# Computed mutations in a minibinder for the BsuBI/PstI restriction endonuclease domain-containing protein

The target is the bacterial BsuBI/PstI restriction endonuclease domain-containing protein.

Target sequence: MVLIPVELPSRKTIRISPGGQNPLIKQIVEDFCSRFVPGGLIVYIGDAENKFLHLEDEYLKRLGVVIPPPAKMPDVIVHHVNKNWLVLVEAVTSAGPVDAKRRKELKELFSGCTAGLVFVTAFAGREAMRSFLPQISWETEVWIAEDPDHLIHFNGERFLGPYPDVMPLPIQGQQ

Starting binder sequence: MSIIIHRYGGRHIPLDVSELVRRFEEFLEENKDKLSEEEFKKLKKDYNEFVAEIIEAALDYLDEN

A model of the two together, with the target as the first chain:
């Protein structure tokens, strides 16, 4: 079995199997996080064959997050340290997007969290996004690995949640 | 309600779909007695495909500009 490398923001490398949603998970960690969660700490990476590939358990506890088993974890969790946002990413290759039910489940699961919650659905390509569009919840974000430079905000209420108008834009200007 | 597309290192494009959503929902409500379940499903499917096309056009624009 040929494992694929995933470089974490810390410059550490983990190796994951090439199947399932793992290629998309690699793109989330390397391409999404570097663009939209600069300086972020990868707190959790899930795996279909194992419970997880990476877990910062004490870090989650310090953020007020206690996950009772058998909770369904999002595929990747990254903490935007500077903004104090906990970014929860679902990779859509085997599970559905962050729909209204899933958003509520995640909000309840992370209800003790002291960081603001951001919900992201990641698709490999535009075709997948198109087919799941009706299920995507308002007040969530969408990222397409095929178009990695763009983040699509589904803002149901402009002034609710951590993201209504304050996406971290890297370097482009002072705010 | 709006969809906003932010380009990394660049600009954002607001897609204000709130009026479109409101008008479509109003149309469905006003015509619910005149439409079959199959017609409702097709209209919703066509509407969602149209919204996806608008999003993809905005992505293409940002990639080119």
């Amino acid at each position: 079995m040929v494992l694929i490398p995933v470089e974490l923001p810390s410059r550490k490398t983990i190796r994951i199997s090439p199947g399932g949603q793992n290629p998309l998970i690699k793109q989330i960690v390397e391409d999404f996080c570097s663009r939209f969660v600069p300086g972020g700490l990868i707190v959790y990476i899930g795996d279909a064959e194992n419970k997880f590939l990476h877990l910062e358990d004490e870090y989650l506890k310090r953020l007020g997050v206690v996950i009772p088993p058998p909770a369904k974890m999002p595929d990747v969790i990254v903490h935007h340290v500077n903004k104090n946002w906990l970014v929860l990413v679902e990779a859509v290759t085997s599970a559905g997007p962050v729909d209204a039910k899933r958003r509520k489940e995640l909000k309840e699961l992370f209800s003790g969290c002291t960081a603001g919650l951001v919900f992201v659905t990641a698709f490999a390509g535009r075709e997948a996004m198109r087919s799941f569009l009706p299920q995507i919840s308002w007040e969530t974000e969408v990222w397409i690995a095929e178009d990695p430079d763009h983040l699509i905000h589904f803002n149901g209420e402009r002034f609710l949640g951590p993201y209504p108008d304050v996406m971290p834009l890297p370097i482009q200007g002072q705010q | 309600m709006s969809i906003i597309i932010h380009r990394y290192g660049g600009r954002h494009i607001p897609l204000d779909v709130s009026e479109l959503v409101r008008r479509f929902e109003e149309f469905l409500e006003e015509n619910k007695d005149k439409l079959s379940e199959e017609e409702f499903k097709k209209l919703k499917k066509d509407y969602n495909e149209f919204v996806a096309e608008i999003i993809e056009a905005a992505l293409d624009y940002l990639d080119e500009n």

All structures and binding effects described here are computed estimates, and only experiments could confirm them.

## Strand 1 near W138 and F154

The first variant combined I3V, E53D and L59F. In the working design, binder I3, on strand 1, lay against target W138 and F154. E53, on helix 2, had no lasting target contact, while L59, further along that helix, covered target R126, H150 and I152. Together the mutations were expected to hurt binding, so the starting sequence remained the working design. The new side chains could not be placed reliably, and the contacts therefore offer no explanation.

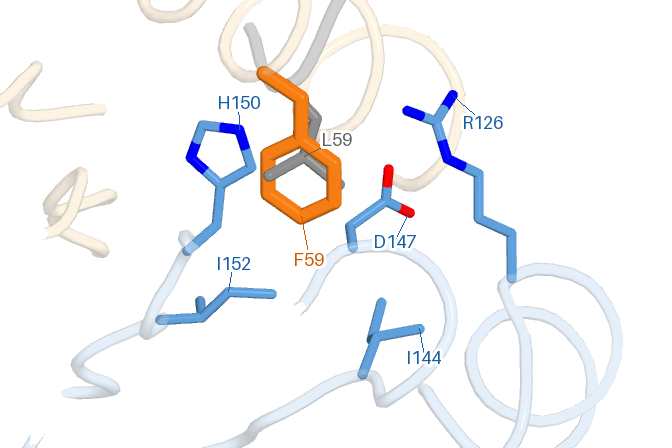
Close-up of L59F, with the old side chain in gray, the new one in orange and target residues R126, I144, D147, H150 and I152 in blue. Throughout, dashed lines are the polar contacts of just the one model drawn; the discussion ignores those that don't recur across predictions.

The next variant carried I3M and R7P, both on strand 1. I3 again started against target W138 and F154, and R7 rested on target H150. This variant was inferior by the score and was not carried forward. Neither new residue had a dependable modelled position. Proline is a poor fit for most strands because its backbone cannot donate a hydrogen bond, which may have contributed.

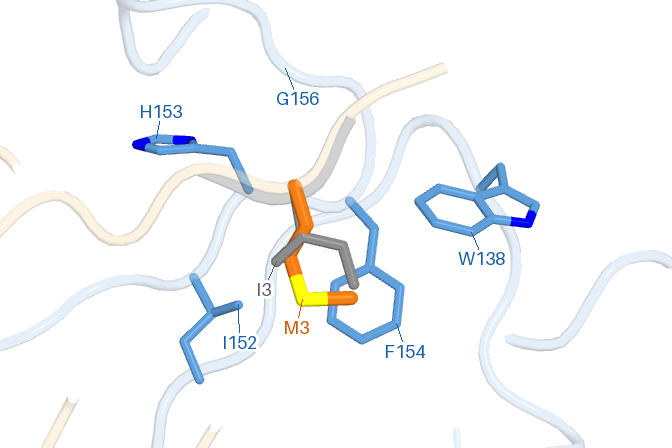
Close-up of I3M beside target residues W138, I152, H153, F154 and G156.

I3L was then paired with L62F. L62 sits near the end of binder helix 2, where it touched target H150; I3 had the same two neighbors as before. The modelled interface deteriorated, and the working design stayed unchanged. Yet L3 still met W138 and F154, F62 still met H150, and the binder's own H6 gained contact with target F36. These contacts do not account for the result.

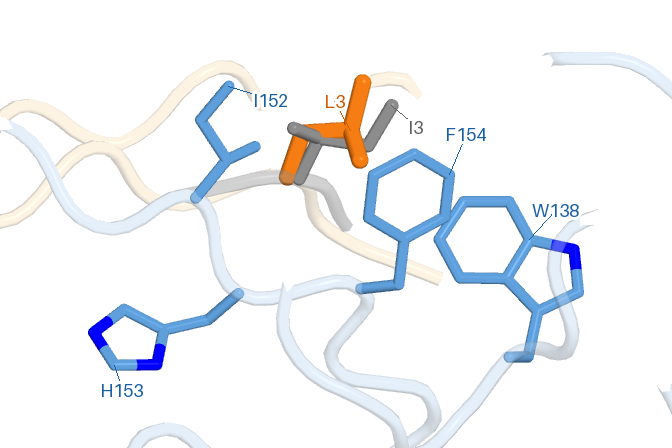
Close-up of I3L beside target residues W138, I152, H153 and F154.

## The start of strand 1 and the middle of helix 2

S2N and E56F were tested together. Binder S2, at the start of strand 1, made a backbone hydrogen bond with target N155. E56, on helix 2, touched target R126 and formed a salt bridge with R130. The variant was far superior by the score and became the working design. N2 kept the backbone bond, while F56 gave up the salt bridge and spread over R126, M129 and R130. The larger nonpolar surface of phenylalanine may have helped, although the pair was never separated. Elsewhere, binder D63 lost its salt bridge with R126.

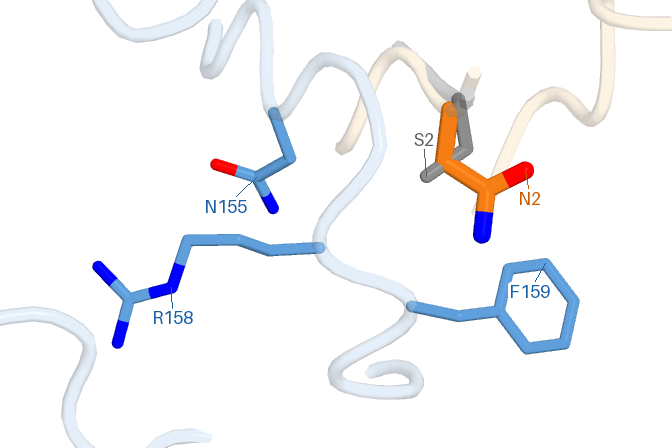
Close-up of S2N beside target residues N155, R158 and F159.

## The strand facing H150 to H153

I4N and R7N placed two polar, uncharged side chains on strand 1. I4 had paired with target H153 through a backbone hydrogen bond and also lay against it; R7 touched target H150. The double mutation was predicted to weaken binding, and the previous design was kept. Both asparagines retained the listed contacts of the residues they replaced, but binder Y8 no longer reached target F36. A likely cost was the loss of isoleucine's nonpolar surface at position 4.

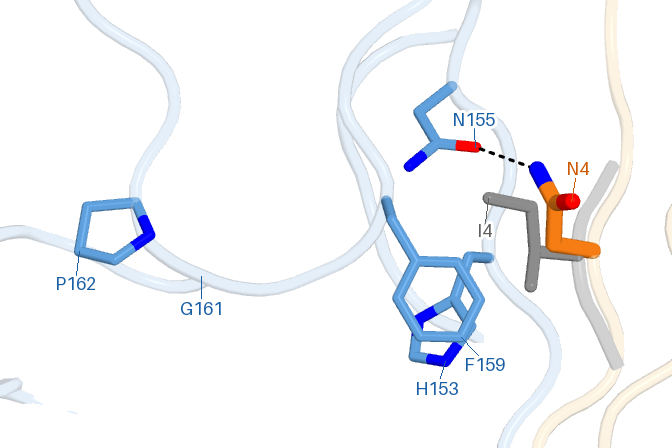
Close-up of I4N beside target residues H153, N155, F159, G161 and P162.

M1R changed the loop before strand 1, and I5V changed the strand itself. M1 had lain against target W138, while I5 made only light contact with target H150, L151 and I152. By the score this variant was inferior, leaving the working design as it was. R1 still touched W138; V5 stayed near H150 and L151 but lost its slight contact with I152. The shorter valine side chain may explain part of the decline.

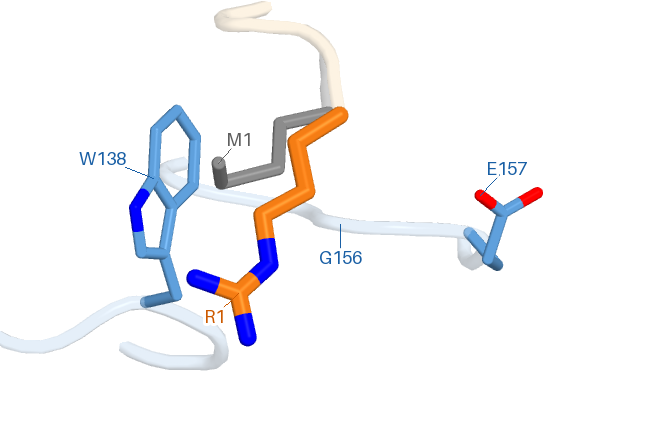
Close-up of M1R beside target residues W138, G156 and E157.

H6E, Y8V and L59V came next. On strand 1, binder H6 touched target F36 and L151 and shared a backbone hydrogen bond with L151. Y8, in the loop that follows, met target R35, F36 and D149 and had a backbone bond with D149. L59, on helix 2, lay against D147, H150 and I152. The modelled interface improved, and all three mutations were carried forward. E6 kept its backbone bond and added a hydrogen bond to H153. V8 kept its own backbone bond but lost R35, and V59 lost I152. The new bond at position 6 is a plausible contributor, but nothing here isolates it from the other two changes.

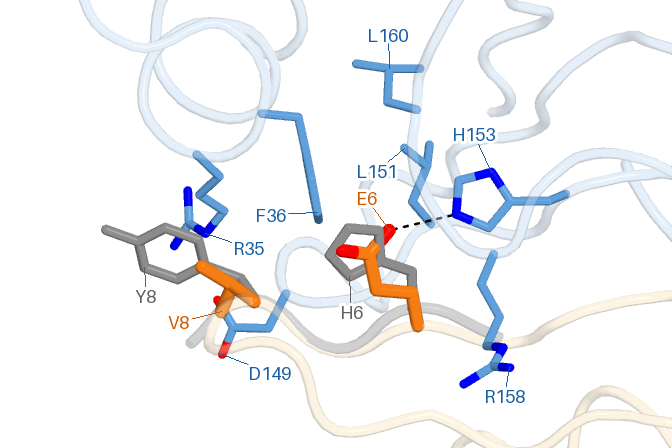
Close-up of H6E and Y8V beside target residues R35, F36, D149, L151, H153, R158 and L160.

## Helix 2 and the strand residues beside it

I55V and L62Y both altered helix 2. Binder I55 lay against target I152, and L62 against target H150. The combination was expected to hurt binding severely, so it was set aside. V55 and Y62 nevertheless kept those same partners, and strand residues I5 and E6 even gained neighbors. The contacts leave the size of this drop unexplained.

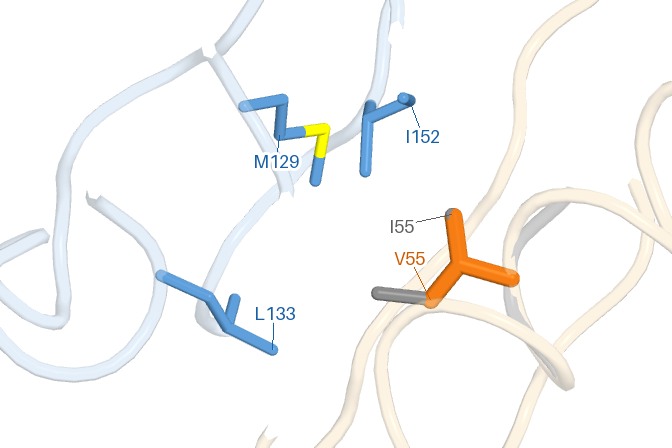
Close-up of I55V beside target residues M129, L133 and I152.

V8K was joined with F56E, which restored the starting residue at position 56. V8 touched target F36 and D149 and held its backbone hydrogen bond with D149; F56 covered target R126, M129 and R130. The variant proved inferior by the score, and the working design did not change. K8 kept the backbone bond and now lay against R35 and F36, while E56 touched the same three residues as before and regained a salt bridge with R130. Placing lysine's positive charge beside R35 may have been unfavorable.

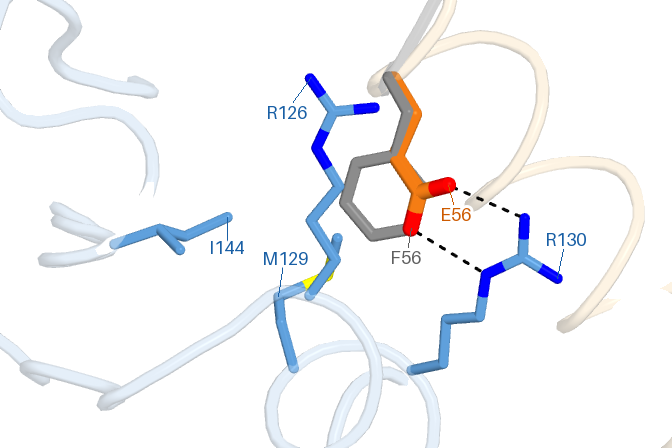
Close-up of F56E beside target residues R126, M129, R130 and I144.

The same F56E was then combined with E6V. Binder E6 made a backbone hydrogen bond with target L151 and another hydrogen bond to H153, while F56 again covered R126, M129 and R130. Here the modelled interface deteriorated sharply, and neither mutation was retained. V6 kept the bond with L151 and touched F159, but lost the one to H153. E56 recovered its salt bridge with R130 and lost M129. Valine's side chain cannot form hydrogen bonds, a likely part of the cost.

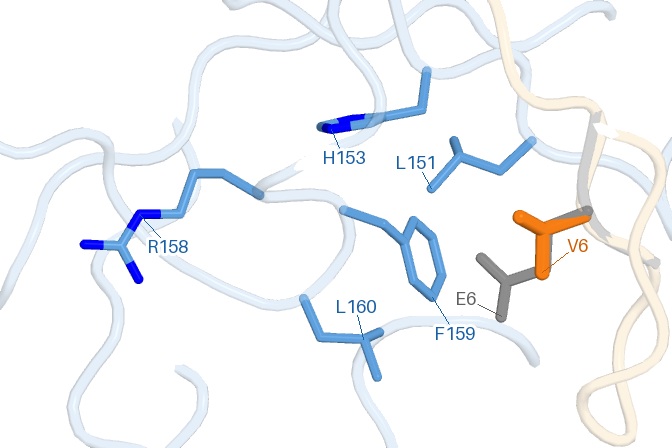
Close-up of E6V beside target residues L151, H153, R158, F159 and L160.

## Charged and nonpolar positions across the strand and helix

I4K and I55W came together. On strand 1, I4 had its backbone hydrogen bond with target H153 and lay against that residue; on helix 2, I55 rested on target I152. The variant was far inferior by the score, and the working design stood. K4 kept both contacts with H153 and added F159. W55 left I152 for M129, L133 and F154, while binder E49 and A52 lost contact with R130. Tryptophan's bulk may have disturbed the helix packing, although several new contacts formed.

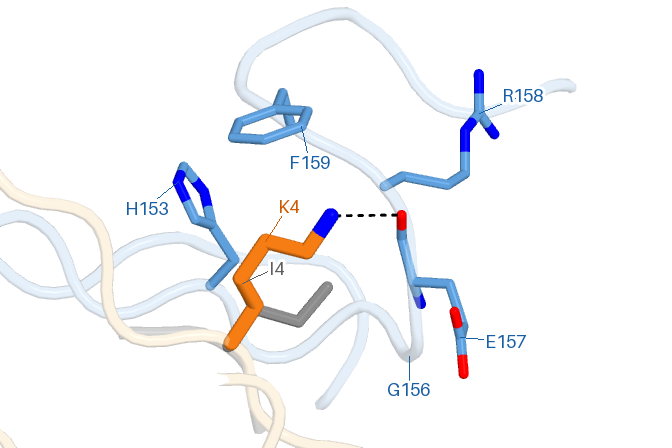
Close-up of I4K beside target residues H153, G156, E157, R158 and F159.

I5L and R7A altered strand 1. I5 was only lightly in contact with target H150, L151 and I152, whereas R7 lay against D149 and H150 and formed a salt bridge with D149. Binding was predicted to weaken greatly, so the earlier residues were kept. L5 settled more firmly against I152, but A7 made only faint contact with D149 and H150. Loss of the arginine's charge opposite D149 is a reasonable explanation, though I5L could also have contributed.

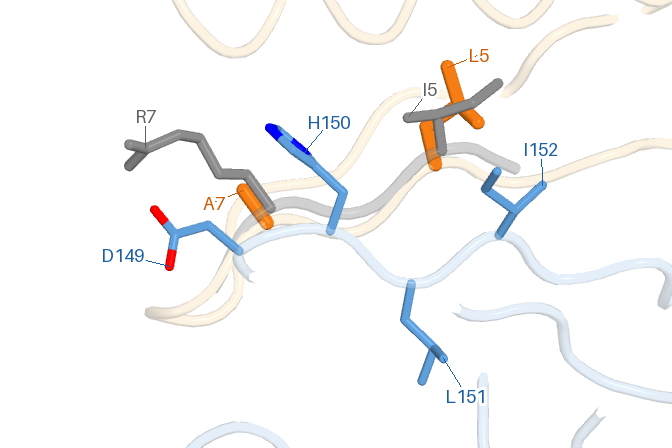
Close-up of R7A and I5L beside target residues D149, H150, L151 and I152.

I5R and F56D introduced charge on both the strand and helix 2. I5 had the same light contacts, and F56 covered target R126, M129 and R130. The modelled interface deteriorated badly, and the variant was discarded. Neither new side chain had a trustworthy position. Charge in place of two nonpolar residues is a plausible cause, but no reliable contacts support it.

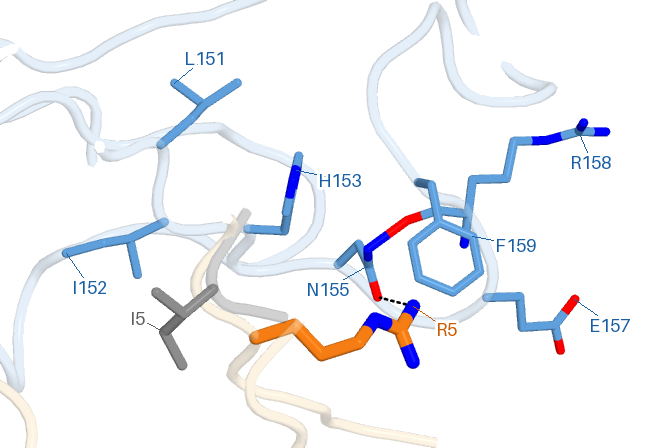
Close-up of I5R beside target residues L151, I152, H153, N155, E157, R158 and F159.

E6Y and N48W each introduced a large aromatic residue. On strand 1, E6 had hydrogen bonds with target L151, through the backbone, and with H153. N48, on helix 2, touched target P134. Despite the added bulk, the pair was inferior by the score, and the working design was retained. Y6 kept the backbone bond and met F36 and F159, but lost its bond to H153; W48 touched both L133 and P134. Losing glutamate's polar contact may have outweighed the extra nonpolar surface.

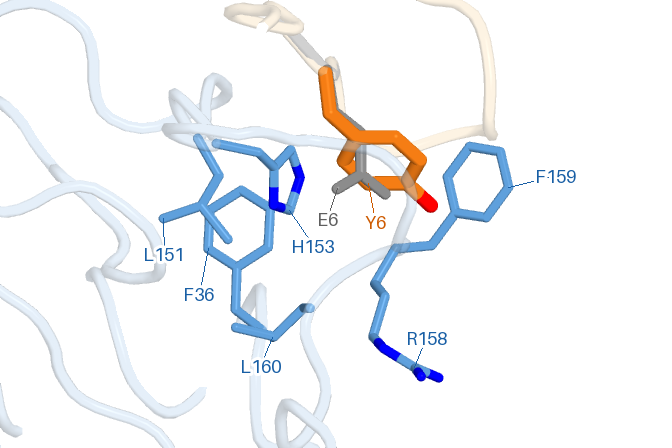
Close-up of E6Y beside target residues F36, L151, H153, R158, F159 and L160.

I5M, E6M and E53L replaced three residues with flexible or nonpolar ones. I5 touched target H150, L151 and I152 lightly, E6 had its two hydrogen bonds with L151 and H153, and E53, on helix 2, now formed a salt bridge with R130. The set was expected to hurt binding and was not adopted. M5 lay against I152; M6 kept the backbone bond and met F36, L151 and H153; L53 had no stable target contact. The lost polar and charged interactions offer a likely explanation.

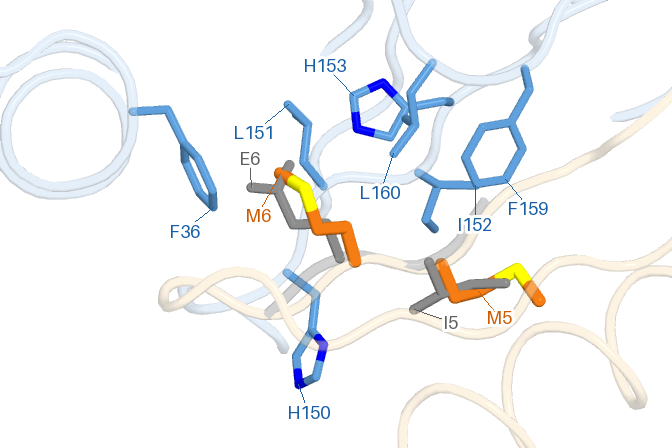
Close-up of E6M and I5M beside target residues F36, H150, L151, I152, H153, F159 and L160.

## Helices 1 and 2

V21F and V51L enlarged two nonpolar side chains. Binder V21, on helix 1, had no lasting contact with the target, while V51, on helix 2, lay against target L133. The variant was superior by the score and became the new working design. F21 reached W138, and L51 held its place against L133. Added aromatic contact with W138 may have helped, but the two mutations were not tested apart.

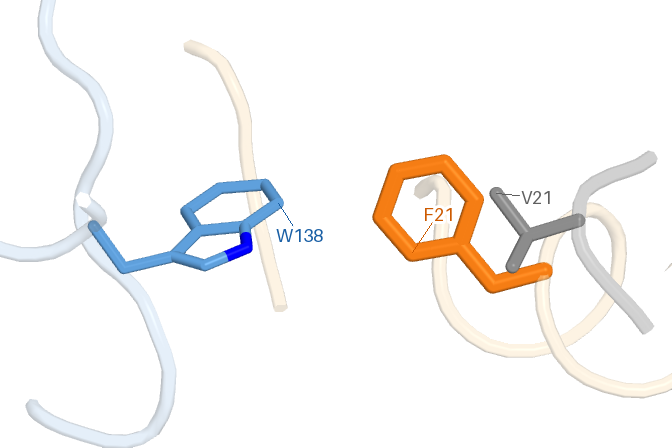
Close-up of V21F beside target residue W138.

## Strand ends and the last turns of helix 2

E6D, H12Q and F56I spanned both strands and helix 2. E6 had its hydrogen bonds with target L151 and H153; H12, on strand 2, touched target Q172; F56 covered R126, M129 and R130. This combination was inferior by the score, and none of it was carried forward. D6 preserved both hydrogen bonds and I56 kept all three neighbors, but Q12 lost Q172. Isoleucine also lacks phenylalanine's aromatic ring, which could matter beside the arginines.

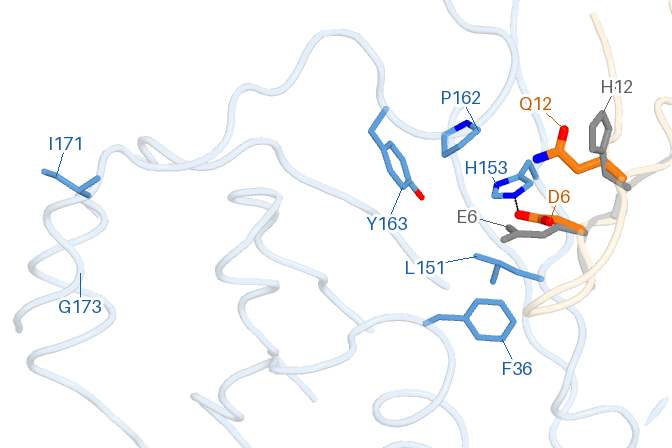
Close-up of E6D and H12Q beside target residues F36, L151, H153, P162, Y163, I171 and G173.

D60I and D63G removed two negative charges near the end of helix 2. D60 formed a salt bridge with target R126, whereas D63 sat close to target D149, which is also negative. The modelled interface deteriorated, so both aspartates stayed. I60 still touched R126, but without a salt bridge, and G63 only grazed H150. Loss of the favorable charge pairing at position 60 probably mattered more than relief from the repulsion at position 63.

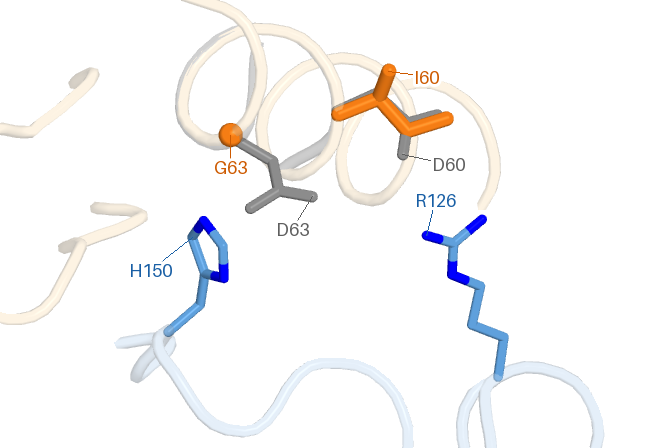
Close-up of D63G and D60I beside target residues R126 and H150.

E6H and F56E restored the starting residues at both positions. E6 was bonded to target L151 and H153, and F56 lay over R126, M129 and R130. The variant was expected to hurt binding, and the working design was left intact. H6 kept both hydrogen bonds and lay against H153. E56 formed its salt bridge with R130 but lost M129, so the smaller nonpolar surface at position 56 may be responsible.

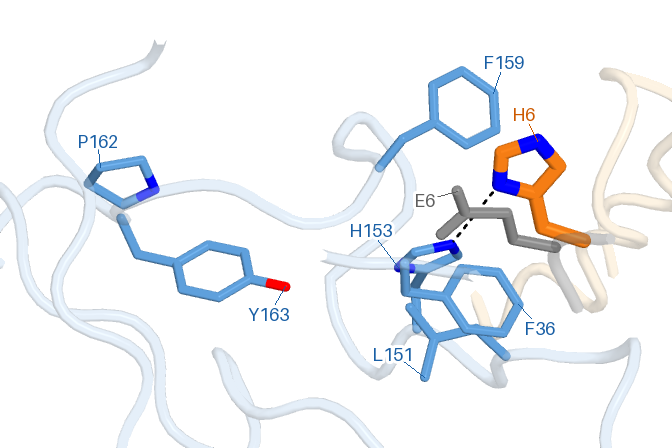
Close-up of E6H beside target residues F36, L151, H153, F159, P162 and Y163.

The overall best was therefore the variant that added V21F + V51L to the earlier S2N + E56F and H6E + Y8V + L59V. It was far superior to the starting design by the score, and its predicted interface was confident.

Final binder sequence: MNIIIERVGGRHIPLDVSELFRRFEEFLEENKDKLSEEEFKKLKKDYNEFLAEIIFAAVDYLDEN

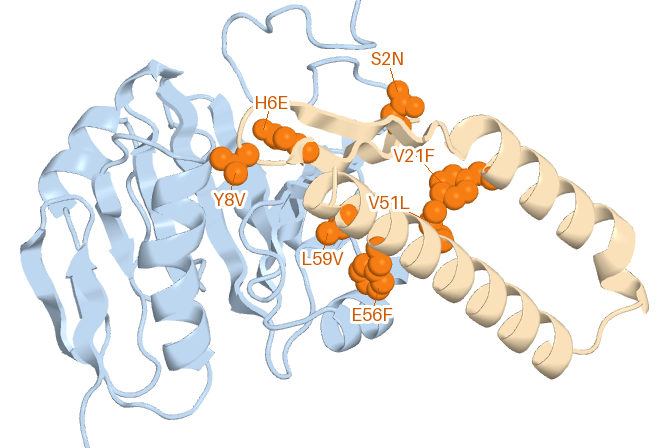
The whole final complex, with the target in pale blue, the binder in pale orange and the side chains that differ from the start shown as orange spheres.

## What this target wants from a binder

The predictions favor a strand that pairs with the target from L151 to N155, through the backbones of binder residues 2, 4 and 6. Nonpolar side chains suit its flanks: I3 beside W138 and F154, and I4 beside H153. Every replacement tried at positions 3, 4 and 5 belonged to a losing combination, so isoleucine is the safest choice there, even though no single change was isolated.

At position 6, glutamate is favored for its hydrogen bond to H153. Aspartate and histidine kept that bond and still lost in company, so the bond alone is not enough. With F56E present in both cases, valine fared worse than histidine. R7 is best kept for its charge opposite D149, and valine is the favored residue at position 8.

On helix 2, position 56 favors phenylalanine over R126, M129 and R130. Glutamate lost there in three different pairings despite its salt bridge with R130, and aspartate and isoleucine also lost in combinations. E53 and D60 appear useful as negative partners for R130 and R126. I55 is best left alone, since both a smaller and a much larger side chain appeared in severe losses. Leucine at 51 and phenylalanine at 21, beside L133 and W138, arrived together in an improvement, so their separate value is unknown.

The main things to avoid are charge at the strand's nonpolar positions, loss of the charges facing D149, R126 and R130, and the assumption that more contacts mean a better design. Several variants kept or gained contacts and were still predicted to bind less well.